# Designing a minibinder for a Glycomyces EndoU nuclease

The target is a bacterial EndoU nuclease domain-containing protein from Glycomyces.

Target sequence: MPGPNSRRSGGANPLIRAALDFLKKNRKRKGGPNRMSGASLRHQQRGELKWSAREGGYRGSGYHHRPGGNDYPGRRIDPPVSRHTNGVYEARPEFQNPSPPPPFVPKKNGTVNTFFPDDWSPQKVDRATTEAFKNGRKFIDDQGVPRWEGEFDGVKIKGGWDPDTGKIGHGYPARVADQ

Starting binder: SEEEIEELREVAEEFVKLAEETAEFFEENGYPKLAANARQDAVDAKESPLDPGLSDYLSQFAEEYVKQLVEIAAQ

A model of the two together, with the target as the first chain:
Amino acid sequence: MPGPNSRRSGGANPLIRAALDFLKKNRKRKGGPNRMSGASLRHQQRGELKWSAREGGYRGSGYHHRPGGNDYPGRRIDPPVSRHTNGVYEARPEFQNPSPPPPFVPKKNGTVNTFFPDDWSPQKVDRATTEAFKNGRKFIDDQGVPRWEGEFDGVKIKGGWDPDTGKIGHGYPARVADQ
Amino acid sequence: SEEEIEELREVAEEFVKLAEETAEFFEENGYPKLAANARQDAVDAKESPLDPGLSDYLSQFAEEYVKQLVEIAAQ
């Protein structure tokens, strides 16, 4: 509970009510199974930083699009290690550390990312991912993970999905070698 | 339709206000990481106000705020 003088900061309860009212008004506007959530879009296009207890610090995840060849603030890449003629490329991303040192951290496990073509808009990347999922193949892989594969404008796109709801989870370009 | 487009803009504006007020509450009450997350959510809503999937991710963010705020209020 807030202290006896809650007038200064306001309490949590008015915000809880406001958020619940927003959800009530917005309930029937929820997208169908062929739209990524906002968290999935943020993961795909900007990436995230998450605390990793195993690695003892923050690590990056996601980050698959650099519109105009420009990094989102707090991101950088090494020079691309491969490129496909369709515009997809691979590079190692780094993420500004919320708790330096070090000033930047790698993606979890230090992996190389695929990136959508730089000349695609963020809206095109979102639509392309949704359309590739909608028209693509859905399956359960040999490790029991729900996956999907599809294509949009000559770019092969893949990711995960939730078979219980039919909703797309995440999406990113296939490896350059697989394009 | 123009009516649907204007409704999406209104939803985004309402969400931005909610997210920014929630971020301020988090900052004032010692939760700077939650505040940063809520501010980023507001930025996301401002940058894609006409995205047809807008309501899905804004609902997800608002659900998280309820969870976080209820937990804080229970302390």
């Amino acid at each position: 509970m807030p202290g006896p003088n809650s007038r200064r900061s306001g309490g949590a309860n008015p915000l809880i009510r406001a958020a619940l009212d927003f959800l009530k008004k917005n309930r029937k506007r929820k997208g169908g199974p062929n739209r990524m959530s906002g968290a999935s879009l943020r993961h795909q296009q900007r990436g995230e930083l998450k605390w990793s207890a195993r690695e003892g610090g923050y690590r990056g995840s996601g980050y698959h699009h650099r519109p105009g060849g420009n990094d989102y603030p707090g991101r950088r890449i090494d020079p691309p290690v491969s490129r496909h003629t369709n515009g997809v490329y691979e590079a190692r991303p780094e993420f500004q550390n919320p708790s330096p040192p070090p000033p930047f951290v790698p993606k979890k496990n230090g992996t190389v990312n695929t990136f959508f073509p730089d000349d695609w808009s963020p809206q095109k990347v979102d639509r392309a991912t949704t359309e590739a999922f909608k028209n693509g193949r859905k399956f359960i892989d040999d490790q029991g993970v729900p996956r999907w594969e599809g294509e949009f404008d000559g770019v092969k796109i893949k990711g995960g999905w939730d078979p219980d709801t039919g909703k797309i989870g995440h999406g990113y370009p296939a490896r350059v070698a697989d394009q | 339709s123009e009516e649907e487009i204007e409704e999406l803009r209104e939803v985004a504006e309402e969400f931005v206000k909610l997210a920014e007020e929630t971020a301020e509450f988090f900052e004032e009450n010692g939760y700077p990481k939650l505040a940063a997350n809520a501010r980023q959510d507001a930025v996301d809503a401002k940058e894609s106000p006409l995205d047809p999937g807008l309501s899905d991710y804004l609902s997800q963010f608002a659900e998280e705020y309820v969870k976080q705020l209820v937990e804080i209020a229970a302390q």

All structures and changes in binding described here are computed predictions, not measurements.

## Step 1: Tyr65 to Phe

What happens when the binder's Tyr65, in helix 3, becomes Phe? Predicted affinity rises, and this design becomes the reference, the best so far, on which later replacements are made. The starting binder has no reliable placement and Phe65 makes no consistent target contact, so contacts cannot explain the gain.

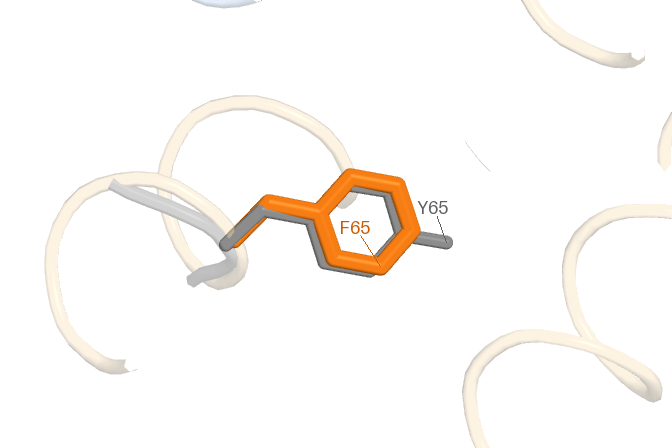
Tyr65 to Phe, with the old side chain gray, the new orange, and no target residue (blue in other close-ups) near enough to draw. Only one of the repeated predictions is pictured each time, with dashes for its possible hydrogen bonds; only those that persist from model to model count as bonds in the text.

## Step 2: Val11 to Pro, Asp56 to Gly

How does the binder fare with Pro for Val11 in helix 1 and Gly for Asp56 in helix 3? Predicted affinity falls sharply. Val11 rests against the target's Phe22 and Asn26, and Asp56 grazes its Gly38, but the variant cannot be placed reliably. Both new residues tend to destabilize helices, so either could be responsible.

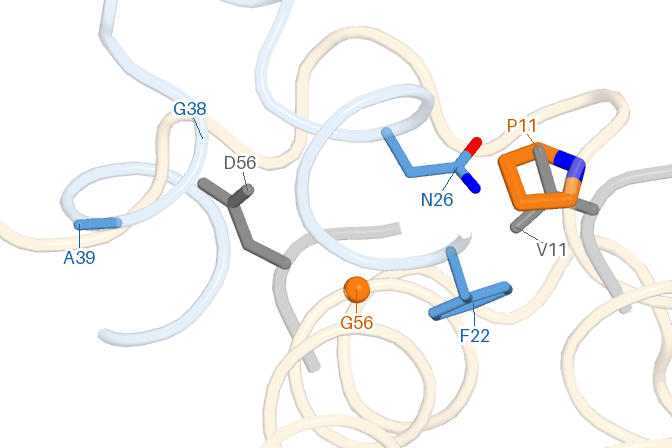
Val11 to Pro and Asp56 to Gly, with target Phe22, Asn26, Gly38 and Ala39.

## Step 3: Thr22 to Gln, Asp51 to Glu

What if the binder's Thr22 in helix 1 becomes Gln and its loop residue Asp51 becomes Glu? There is a large fall in predicted affinity. Thr22 brushes the target's Leu15 and Asp51 forms a salt bridge with its Arg46, whereas the variant's position is uncertain. Longer side chains may fit poorly, but their effects cannot be separated.

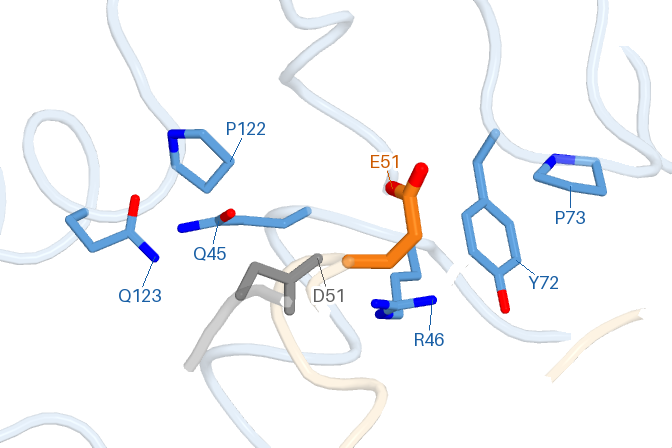
Asp51 to Glu, with target residues including Gln45, Arg46 and Gln123.

## Step 4: Leu69 to Tyr

What does Tyr do in place of the binder's Leu69 in helix 3? Predicted affinity falls steeply. Leucine nestles against the target's Leu15 and Ile16, while tyrosine leaves no dependable binding mode. Its ring and hydroxyl may be too bulky or polar for this greasy patch.

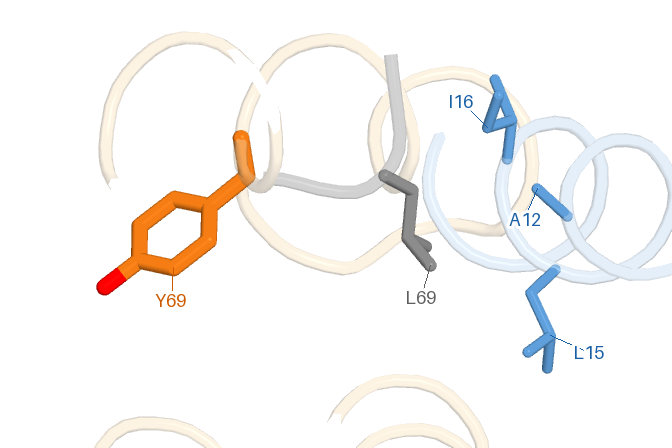
Leu69 to Tyr, with target Ala12, Leu15 and Ile16.

## Step 5: Pro52 to His, Gly53 to Asn

What follows when the binder's loop takes His for Pro52 and Asn for Gly53? Predicted affinity stays about level, and the reference stands. Pro52 lies against the target's Pro122 and Gln123, and Gly53 skims its Gly38 and Leu41. Neither newcomer keeps a regular contact and the binder shifts, so these loop contacts seem dispensable here.

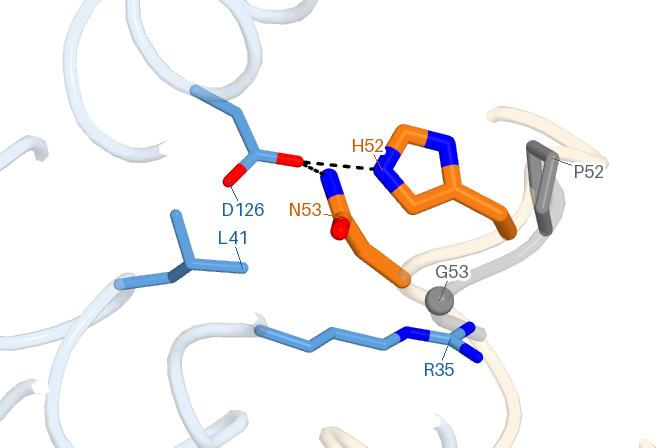
Pro52 to His and Gly53 to Asn, with target Arg35, Leu41 and Asp126.

## Step 6: Gln60 to Lys

How does Lys compare with the binder's Gln60 in helix 3? It brings a large fall in predicted affinity. Gln60 has no consistent contact in this reference, yet the variant loses its reliable placement. Repulsion from the arginine-rich target surface is possible, though contacts do not establish it.

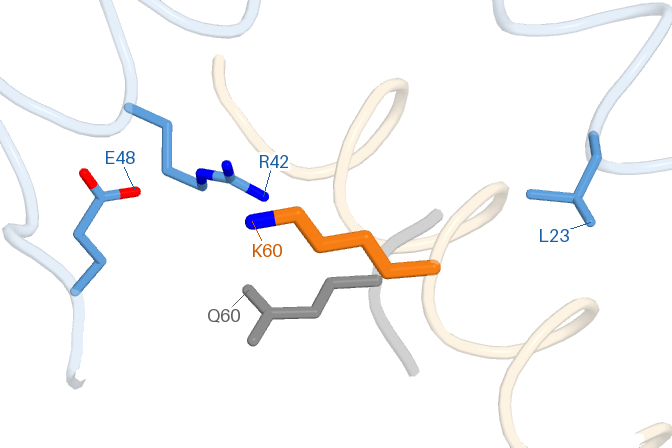
Gln60 to Lys, with target Leu23, Arg42 and Glu48.

## Step 7: Lys46 to Glu, Glu47 to Lys

What comes of swapping the binder's neighboring charges in helix 2, Lys46 to Glu and Glu47 to Lys? Predicted affinity rises sharply, and this becomes the reference. Neither position consistently touches the target, before or after. Elsewhere, the binder's Glu14 and Gln40 gain hydrogen bonds to the target's Asn26 and Tyr72 respectively, and its Asn37 settles against the target's Arg42. The effect appears indirect and cannot be credited to either replacement alone.

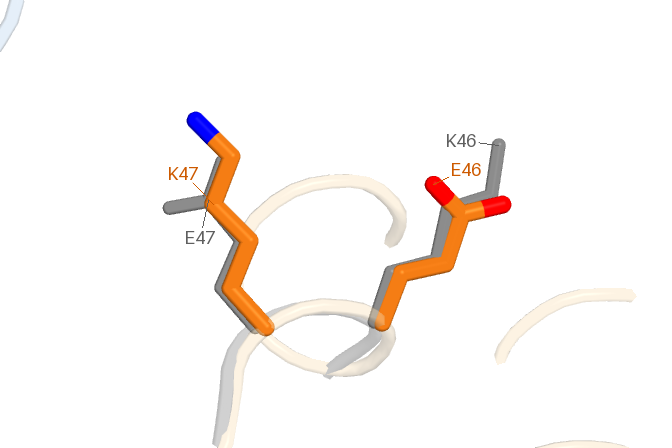
Lys46 to Glu and Glu47 to Lys, with no target residue close enough to draw.

## Step 8: Glu63 to Asp

What happens when the binder's Glu63 in helix 3 is shortened to Asp? Predicted affinity falls a long way. Glu63 leans on the target's Leu23 and forms salt bridges with its Arg27 and Arg35; with Asp, the placement becomes uncertain. The charge is unchanged, so reach probably matters.

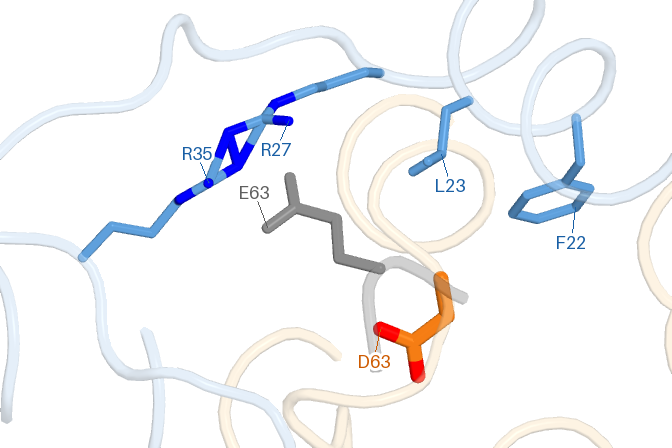
Glu63 to Asp, with target Phe22, Leu23, Arg27 and Arg35.

## Step 9: Asn37 to Ser

What is the effect of Ser for the binder's Asn37 in helix 2? Predicted affinity falls heavily. Asn37 sits against the target's Arg42 and hydrogen-bonds to its Arg46. Serine, perhaps too short, keeps neither contact. The binder shifts, and its Asp41 loses a salt bridge to that same Arg46, although other binder residues engage it instead.

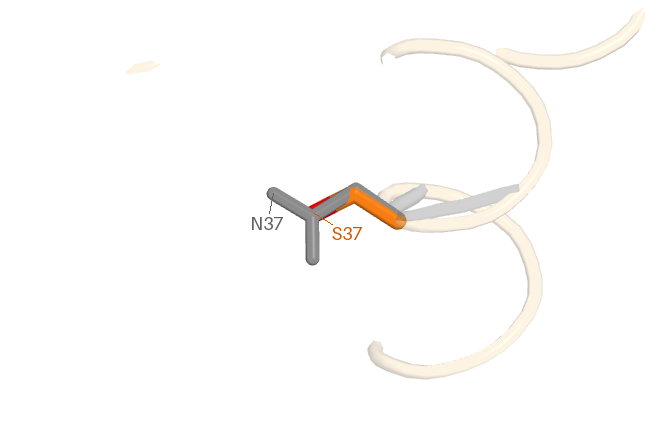
Asn37 to Ser, with no target residue close enough to draw.

## Step 10: Asn37 to Glu, Phe61 to Arg

How do Glu for the binder's Asn37 and Arg for its Phe61 in helix 3 work together? The fall in predicted affinity is large. Asn37's arginine contacts disappear, as does Phe61's packing against the target's Gly38, Leu41 and Arg42, and the binder moves. Neither new residue finds a lasting partner, and this step cannot divide the blame.

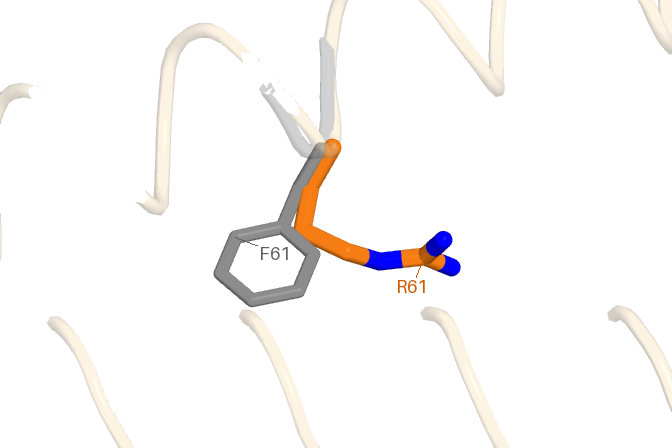
Phe61 to Arg, with no target residue close enough to draw.

## Step 11: Glu14 to Asp

What if the binder's Glu14 in helix 1 becomes Asp? Predicted affinity falls markedly. Glu14 lies against the target's Phe22, forms a salt bridge with its Lys25 and hydrogen-bonds to its Asn26. Asp keeps only the Phe22 contact in a shifted complex, suggesting that it cannot reach the polar partners.

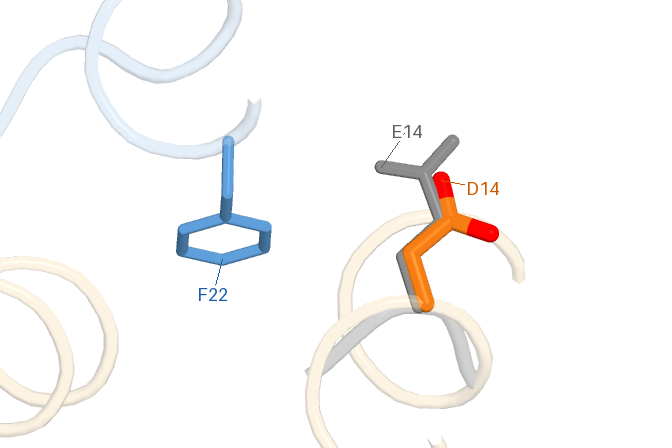
Glu14 to Asp, with target Phe22.

## Step 12: Phe65 to Asn

How does the binder respond when its Phe65 becomes Asn? Predicted affinity falls sharply. Phe65 now grazes the target's Arg42, while Asn makes no regular contact, and the three contacts gained in step 7 vanish. Since Phe also outperforms Tyr, a fully nonpolar side chain may help support the binder's shape.

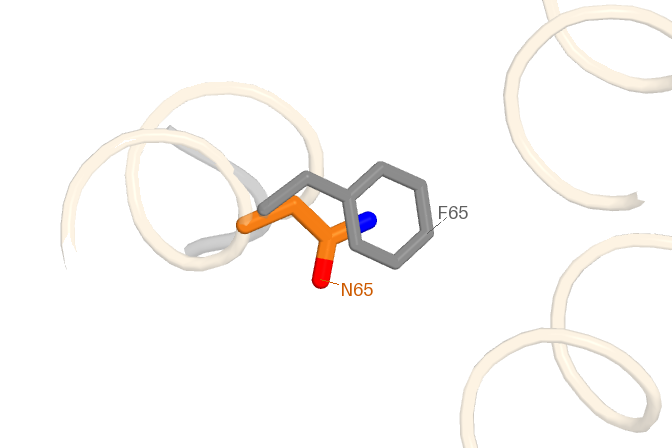
Phe65 to Asn, with no target residue close enough to draw.

## Step 13: Phe61 to Trp, Glu63 to Asp

What results from pairing Trp for the binder's Phe61 with Asp for its Glu63? A steep fall in predicted affinity follows. Phe61's packing and Glu63's salt bridges give way to an uncertain placement. Asp63 alone causes a large fall in step 8, so Trp61 cannot be judged.

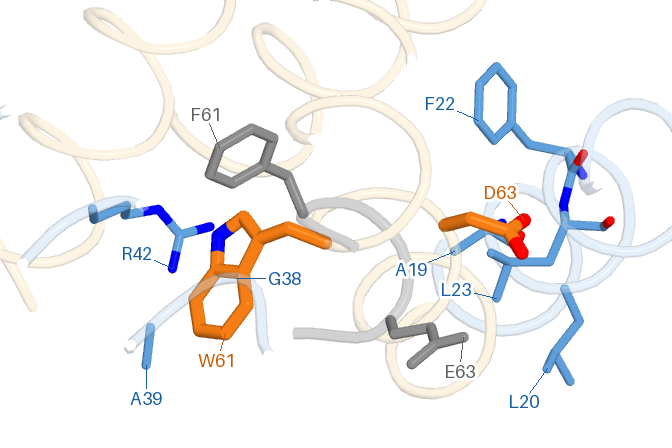
Phe61 to Trp and Glu63 to Asp, with target residues including Leu23, Gly38 and Arg42.

## Step 14: Glu63 to Phe

What does Phe do in place of the binder's Glu63? Predicted affinity falls greatly, and no dependable complex emerges. A ring might cover the target's Leu23 but cannot form salt bridges with its Arg27 and Arg35. Together with the Asp result, this suggests a need for both charge and length.

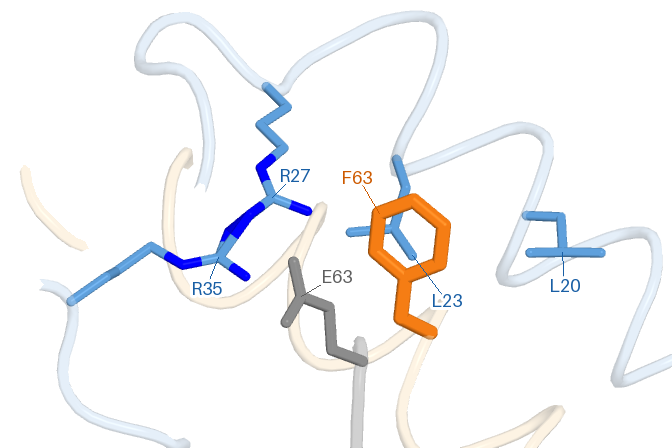
Glu63 to Phe, with target Leu20, Leu23, Arg27 and Arg35.

## Step 15: Gly53 to Glu, Tyr57 to His

What if the binder takes Glu for Gly53 in the loop and His for Tyr57 in helix 3? Predicted affinity falls far below the reference. Gly53 only brushes the target's Gln123, but Tyr57 lies against its Leu41, Pro122, Gln123 and Asp126 and hydrogen-bonds to its Gln45. Neither newcomer holds a contact. Losing tyrosine's broad footprint is a plausible cause, though it is not tested alone.

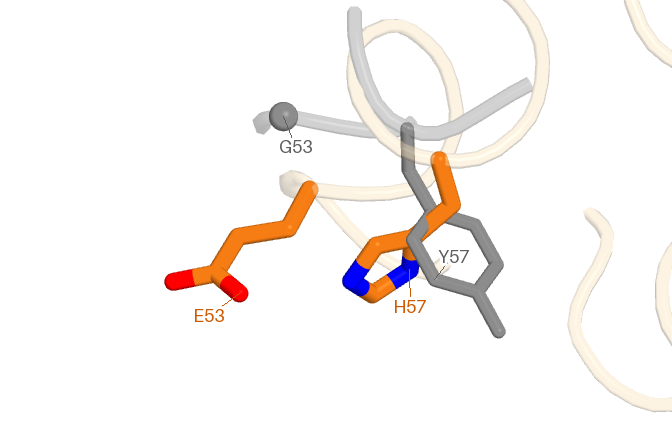
Gly53 to Glu and Tyr57 to His, with no target residue close enough to draw.

## Step 16: Phe61 to Arg

How does the binder's Phe61 to Arg fare by itself? Predicted affinity falls steeply, so this replacement suffices for a loss like that in step 10. Packing against the target's Gly38, Leu41 and Arg42 is lost and the binder shifts. A positive side chain probably suits neither the nonpolar surface nor the neighboring arginine.

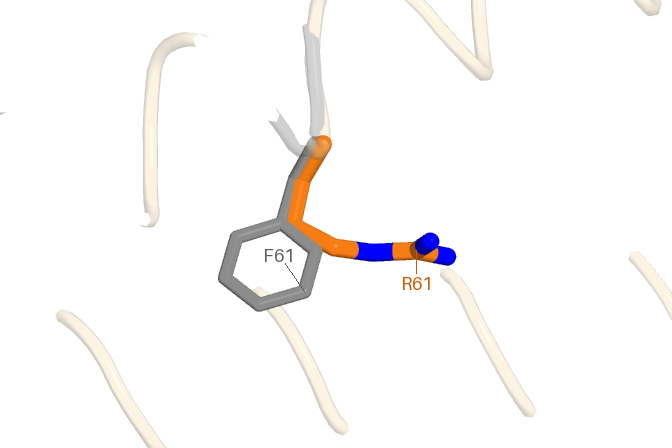
Phe61 to Arg, with no target residue close enough to draw.

## Step 17: Asp56 to Glu

What happens when the binder's Asp56 is lengthened to Glu? Predicted affinity takes a large fall. In this reference, Asp56 hydrogen-bonds to the backbone of the target's Lys28 and Arg29. Glu rests against the target's Arg29, Lys30 and Arg35 without those bonds, and the binder's Gln60 loses its hydrogen bond to that Arg35. The shorter acid seems to match this loop's geometry better.

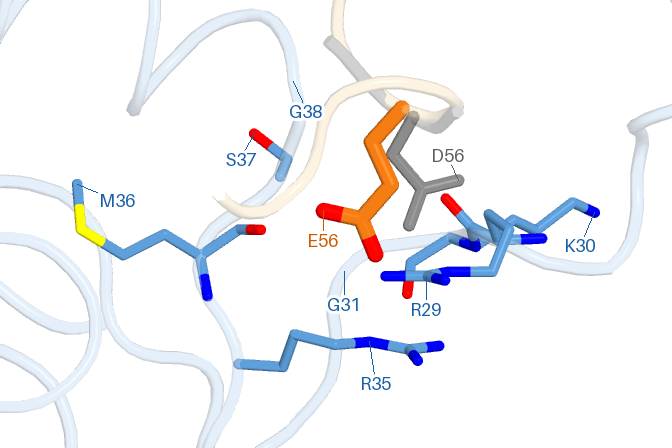
Asp56 to Glu, with target residues including Arg29, Lys30 and Arg35.

## The best design

The best design is the reference from step 7, carrying Tyr65 to Phe, Lys46 to Glu and Glu47 to Lys. Its predicted affinity is far above that of the start, and its interface is modelled with confidence.

Final binder: SEEEIEELREVAEEFVKLAEETAEFFEENGYPKLAANARQDAVDAEKSPLDPGLSDYLSQFAEEFVKQLVEIAAQ

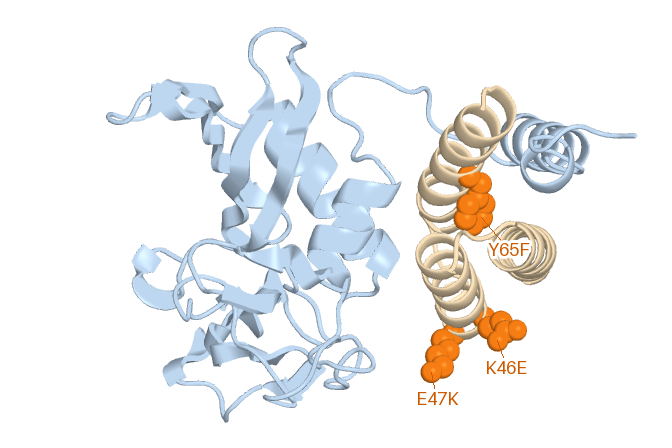
The whole final complex, with the target pale blue, the binder pale orange and the changed side chains as orange spheres.

## What this target wants from a binder

The predictions favor nonpolar side chains along the target's helical face from Leu15 to Leu23. The binder's Val11, Phe15, Leu18, Phe25, Ala62, Val66, Leu69 and Val70 cover it, though only Leu69 is tested alone. Nearby, the binder's Phe61 and Tyr57 supply aromatic packing around the target's Leu41.

For the target's basic residues, the predictions favor acids of the right length: the binder's Glu14 for Lys25, Glu63 for Arg27 and Arg35, and Asp56 for the backbone of Lys28 and Arg29. The binder's Asn37, Asp41 and Asp44 engage the target's Arg46.

They disfavor exchanging Asp and Glu at binder positions 14, 56 and 63, positive charge at 60 or 61, Ser at 37, Phe at 63 and Tyr at 69. They also favor keeping the binder's Phe65 and its Glu46 and Lys47 pair, which improve predicted affinity with little or no direct target contact.